# A nanobody against a Spirosoma PqqD family protein

The binder covered a largely hydrophobic surface of a PqqD family protein from Spirosoma, made up of several strands, a short helix and the adjoining loops.

Target sequence: MIVNQYIISPAIVCENFDNEVIIVNMSRGHYYSLRDASFTIWQGLAAGLSPENLLAYLTTTYTVEENALHQPLRYFLDQLAMEGLIIEGTPAQVDTLPAPENRQAFTSPTLEIYTDMADLLALDPIHDVSPVEGWPIKK

Starting nanobody: QVQLQESGGGLVQPGGSLRLSCAASGSISSINVMGWYRQAPGKQREPVAISSGSGYTKYAEPVKGRFTISRDNAQNKVYLQMNSLKPEDTAVYYCWLRQFRIRDLSWGQGTQVTVSS

Here is the predicted structure of the unmutated complex.
Amino acid sequence: MIVNQYIISPAIVCENFDNEVIIVNMSRGHYYSLRDASFTIWQGLAAGLSPENLLAYLTTTYTVEENALHQPLRYFLDQLAMEGLIIEGTPAQVDTLPAPENRQAFTSPTLEIYTDMADLLALDPIHDVSPVEGWPIKK
Amino acid sequence: QVQLQESGGGLVQPGGSLRLSCAASGSISSINVMGWYRQAPGKQREPVAISSGSGYTKYAEPVKGRFTISRDNAQNKVYLQMNSLKPEDTAVYYCWLRQFRIRDLSWGQGTQVTVSS
């Protein structure tokens, strides 16, 4: 893995819950829910870990060989960068993450992108074809 | 079950000012965004401004420099200070709230703003 470092984009708002992080990209109007390996990778990025140190941390957290992590990790980091959630940069500090007691089963990280709020968050117009239908309503 | 109640609309002359308020009642998650939309007769709905609980704000281009959004997070209120009003600002203004964890979107019933020349 080459020497790229990432920081969390200052344009996002996020909040951690026990095993999940909710991320809102205010500039694009997208939001995301990260769980499992995706959550762990995000916590590592927020702690200032480089991709190389993320890889090492994942092998302490999950029952998976380092060789099997390279492609899934690189692909996921590329997706985060394409969404503007991380940008190239040097973290101000690197925090220590807790060592897990037991390694967990590994599932490849995925990035699910929610776009149903894009017009509202990005300040784009919304079409309304009927007064009777009212405003857009989330299911 | 969040309900939103707008207030502060009315009739005002060009160049005048109005302050809209929106109060959210009920249980609100910590990660949320509140904002304003407007719809003028015969036009599509358009965004006006948004504000996150963390202090992020963003404005639609037609209102930049004239409108200011602000929040009272303790009371779950959002405000829209509208200055230098123009006839093209005439619209029904709708408050909305997005709660991201439960993926809920709530709308107010709207308040009429009329800027007459």

Residues are numbered sequentially along each chain, without an antibody numbering scheme. All structures and effects were computed, and none was confirmed by experiment. Every swap was made in the nanobody, and each mutant was compared with the parent, the best design up to that point.

## CDR3 and the neighbouring CDR2 loop

The R98Q mutant was predicted to bind much more strongly than the starting design. In CDR3, R98 had hydrogen-bonded to target Y31, formed a salt bridge with target D116 and rested against target M117. Glutamine kept only the M117 contact, while binder I31 gained target F17 and binder R103 gained target Y31. Arginine's polar bonds may not have repaid the cost of holding a charge beside a greasy patch. This mutant became the parent.

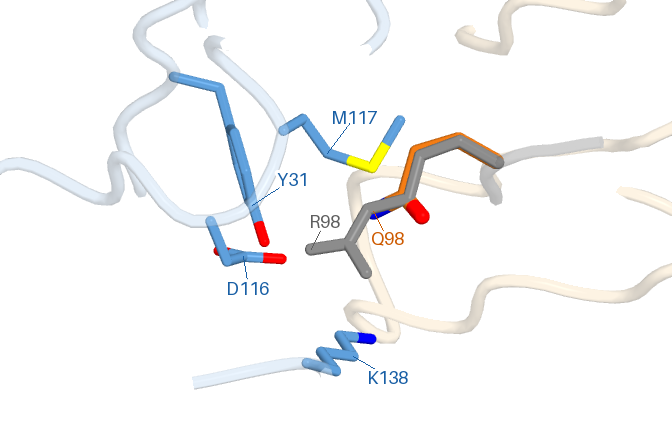
R98Q near target Y31, D116, M117 and K138, with the old side chain gray, the new one orange and target residues blue. Each close-up shows one of several predicted models, with close polar atoms joined by dashes; some don't hold up in repeat predictions, and the text doesn't count them.

Together, Y56L and W96Y had a strongly negative effect on predicted binding. CDR2 position 56 traded target M26 for V13. In CDR3, W96 had spanned target M117 and L120, whereas tyrosine touched L120 alone and hydrogen-bonded to its backbone. Reduced hydrophobic cover was a plausible cause, though neither swap was isolated.

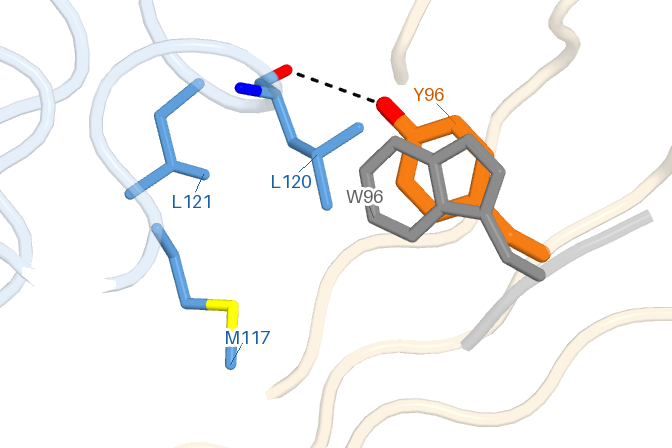
W96Y beside target M117, L120 and L121.

R103G with D104N rendered the binder far less potent in the model. R103 had lain against target Y31 and Y114, with a backbone hydrogen bond to target K138, which D104 only grazed. Neither new CDR3 residue held a steady contact, suggesting that the loop missed arginine's long side chain.

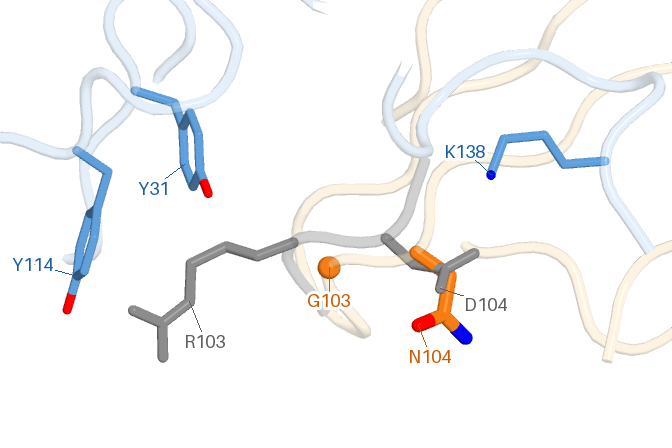
R103G and D104N near target Y31, Y114 and K138.

Swapping in Y56F and R103W left a much weaker predicted binder. Phenylalanine still met target M26. Tryptophan touched target I22 and Y31 but gave up Y114 and K138, and several framework contacts disappeared. Bulk at 103 did not appear to replace arginine, although the missing hydroxyl at 56 could also have mattered.

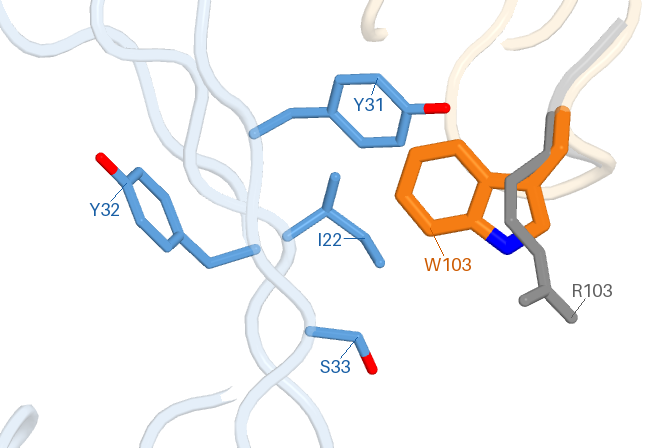
R103W near target I22, Y31, Y32 and S33, with the old binder laid onto the new pose.

With Y56H, F100I and R103K, computed affinity fell far below the parent's. Histidine retained target M26, and isoleucine kept F100's contacts with target V24, Y31 and L121 while adding I22. Lysine hydrogen-bonded to target Y31 and reached M117, but lost Y114 and K138. Keeping a positive charge at 103 was not enough in this combination.

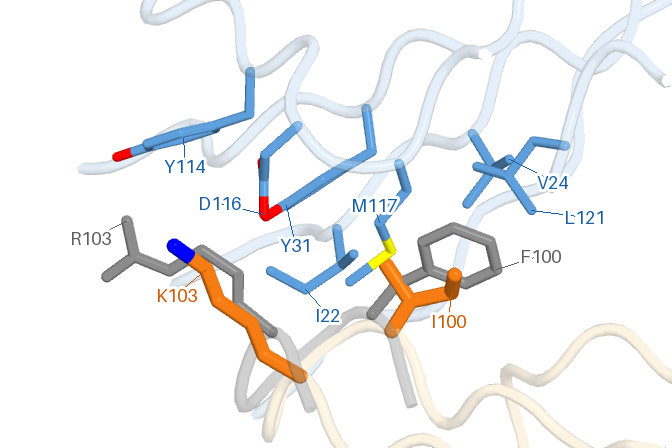
F100I and R103K among target I22, V24, Y31, Y114, D116, M117 and L121.

Y56H alone gave predicted binding on par with the parent's. Histidine stayed on target M26 and added V13, so tyrosine appeared dispensable here. This pointed to the CDR3 swaps, or the combination, as the source of the previous loss. The parent kept Y56.

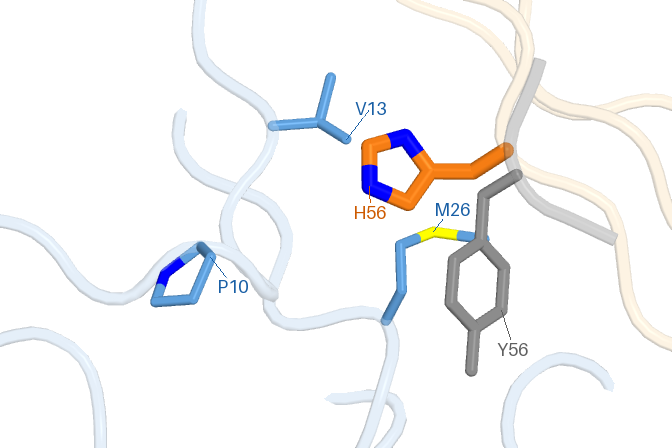
Y56H beside target P10, V13 and M26.

## The base of CDR3 and the edge of CDR2

The modelled effect of W96D with L105N was sharply negative. Both original CDR3 side chains had covered target M117 and L120. Aspartate scarcely reached L120, asparagine only brushed M117, and the binder shifted on the target. Small polar groups were probably poor partners for these nonpolar side chains.

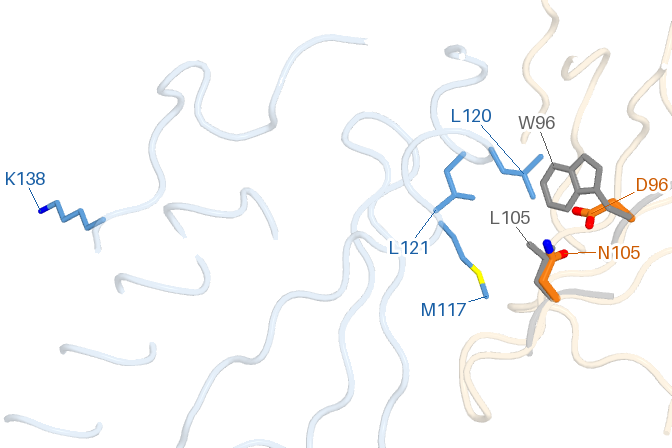
W96D and L105N near target M117, L120, L121 and K138.

L105E by itself made the binder much less potent in the prediction. Glutamate formed a salt bridge with target K138 but abandoned M117 and L120. The pose moved, and binder V33 lost target L121. A charge pair apparently could not make up for leucine's hydrophobic packing.

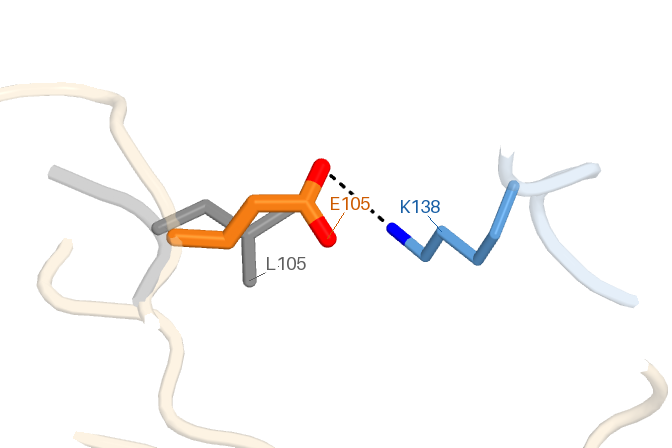
L105E and target K138, with the old binder laid onto the new pose.

Introducing Y59H left an about equally good predicted binder. Tyrosine and histidine alike only skimmed target L123, consistent with a peripheral role for this CDR2 position. The swap was not carried forward.

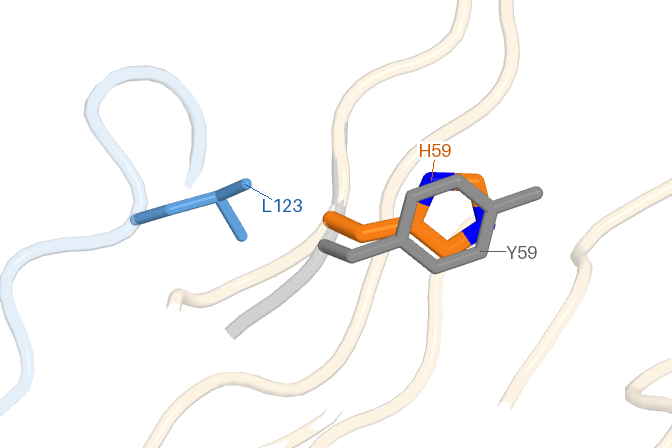
Y59H beside target L123.

For Q98W with L105W, expected affinity was diminished. W98 touched target M117, as glutamine had, and W105 added target P136 to leucine's contacts. However, the binder repositioned, its V33 losing target M26 and L121 and its Y37 losing target L120. Two tryptophans may have been more than this region could accommodate.

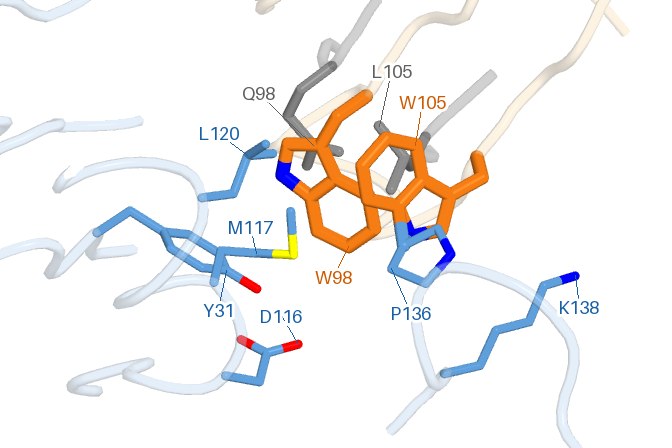
Q98W and L105W among target Y31, D116, M117, L120, P136 and K138.

## The three loops around the target's strands

The mutant carrying Q98F and F100P was predicted to bind more strongly than the parent. F98 extended beyond target M117 to Y31 and L121. Proline gave up target L121, kept V24 and Y31, and added I22. The ring at 98 seemed to take over part of F100's role, while proline may have stiffened the loop. Both swaps entered the parent, their separate contributions unknown.

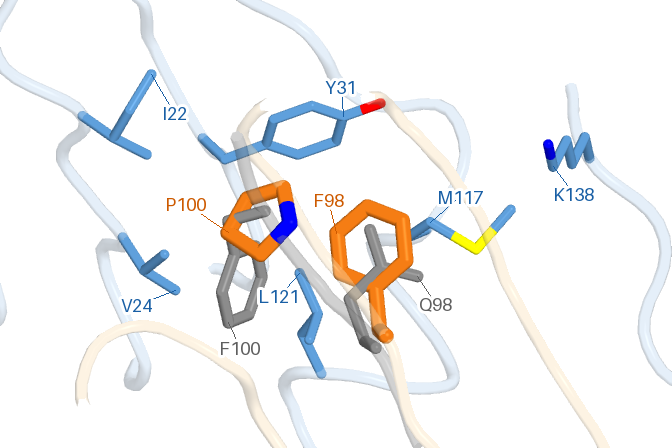
Q98F and F100P among target I22, V24, Y31, M117, L121 and K138.

V33D with F98I had a negative effect on computed binding. In CDR1, V33 had touched target M26 and L121; aspartate lost M26 and hydrogen-bonded to target Y31. Isoleucine kept phenylalanine's partners and added target L120, but the pose shifted and CDR1 lost hydrogen bonds to target E15. A charge among hydrophobic residues, the missing ring, or both could have been responsible.

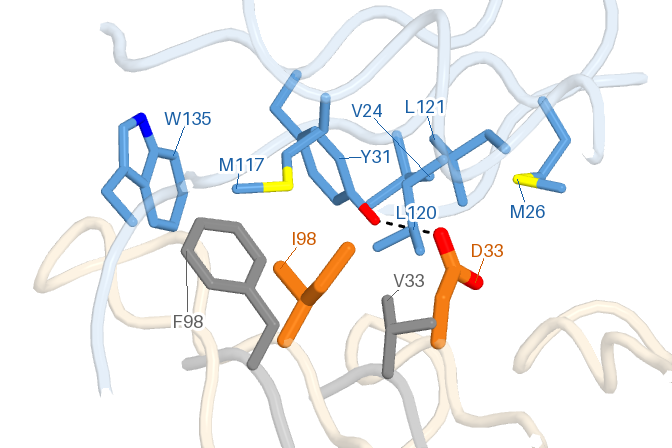
V33D and F98I among target V24, M26, Y31, M117, L120, L121 and W135.

Pairing I50V with F98I rendered the binder far less potent, according to the model. In CDR2, valine kept target M26 and gained V13 but lost L121 and L123. I98 retained only target Y31, and the binder again moved. Shrinking both side chains may have loosened the hold on target L121, which each had touched.

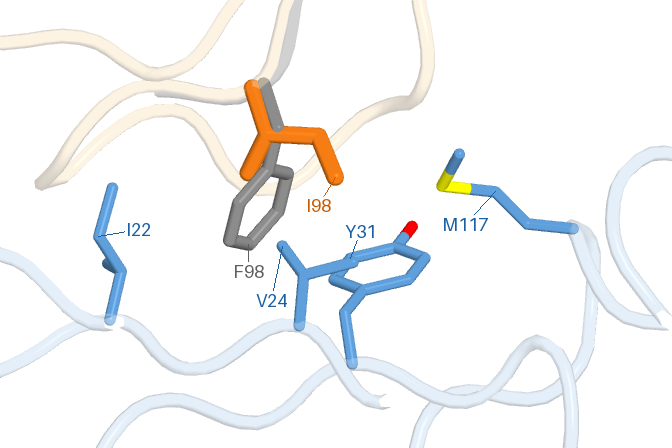
F98I near target I22, V24, Y31 and M117, with the old binder laid onto the new pose.

Swapping in I31T, I50V and S52D produced a stronger predicted binder. In CDR1, threonine kept isoleucine's contacts with target V13, C14, E15, I22 and V24, lost F17, and hydrogen-bonded to E15, where isoleucine had used its backbone. Its branched shape and hydroxyl plausibly suited this mixed surface. V50 held target M26 and L123, and D52 met M26, whereas serine had only grazed target V13. No swap could be credited alone, but I50V was evidently tolerable in this setting. All three passed into the parent.

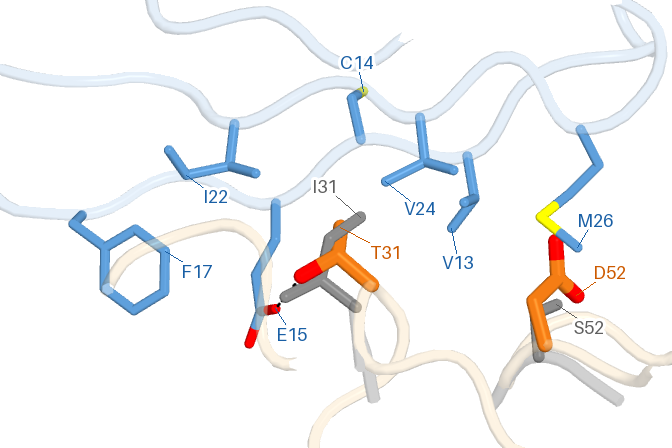
I31T and S52D near target V13, C14, E15, F17, I22, V24 and M26.

With T31H, Y59F and F98M, predicted affinity dropped steeply. Histidine still hydrogen-bonded to target E15 and reached F17, but lost V13, C14 and V24. F59 remained marginal, and methionine matched F98's partners. Poorer fit at binder position 31 was the most visible change, though methionine's flexibility could also have contributed.

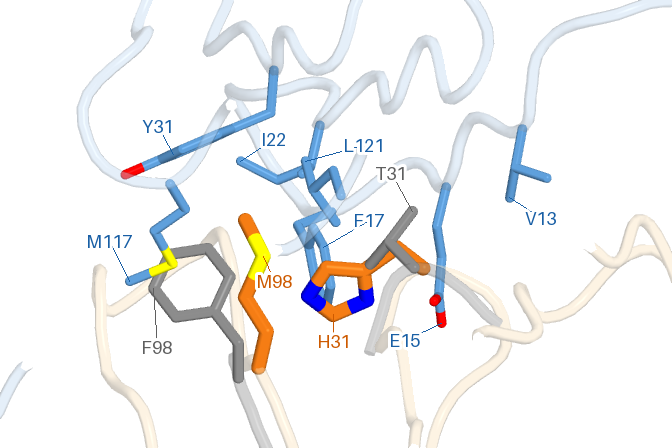
T31H and F98M among target V13, E15, F17, I22, Y31, M117 and L121.

## The interface as a whole

The best design carried I31T, I50V, S52D, R98F and F100P. Its interface was modelled with confidence, and it was predicted to bind far better than the start.

Final nanobody: QVQLQESGGGLVQPGGSLRLSCAASGSISSTNVMGWYRQAPGKQREPVAVSDGSGYTKYAEPVKGRFTISRDNAQNKVYLQMNSLKPEDTAVYYCWLFQPRIRDLSWGQGTQVTVSS

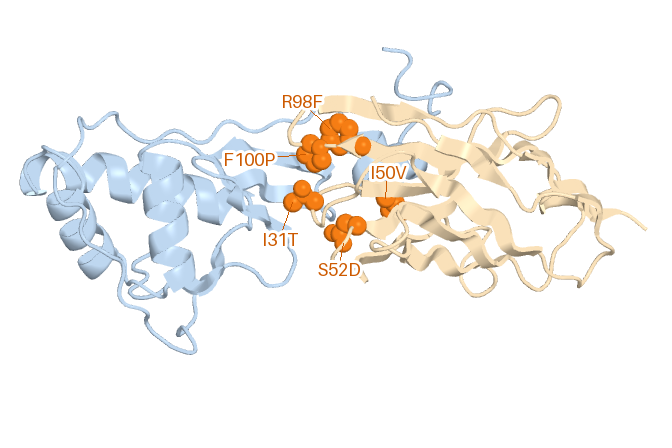
The final complex, with the target pale blue, the binder pale orange and side chains that differ from the start as orange spheres.

The predictions favored well-fitted hydrophobic cover of target M117, L120 and L121, supplied by binder W96, L105 and F98. Along the strands, they favored compact side chains: binder P100 on target I22, V24 and Y31, and binder T31 packing beside target E15 and hydrogen-bonding to it. Binder V33 and V50 provided small nonpolar partners for target M26, and framework aromatics covered target W135. Binder R103, against target Y31 and Y114, was best retained, since every mutant replacing it fared much worse, though always alongside other swaps. Binder positions 56 and 59 each tolerated histidine.

The predictions disfavored glutamate at binder position 105 and arginine at 98, despite the salt bridges both formed. Combinations that put aspartate at 33 or 96, histidine at 31, isoleucine or methionine in place of F98, or tryptophan at both 98 and 105 also lost ground. Overall, the models favored close nonpolar packing at the centre of this site over extra bulk or charge.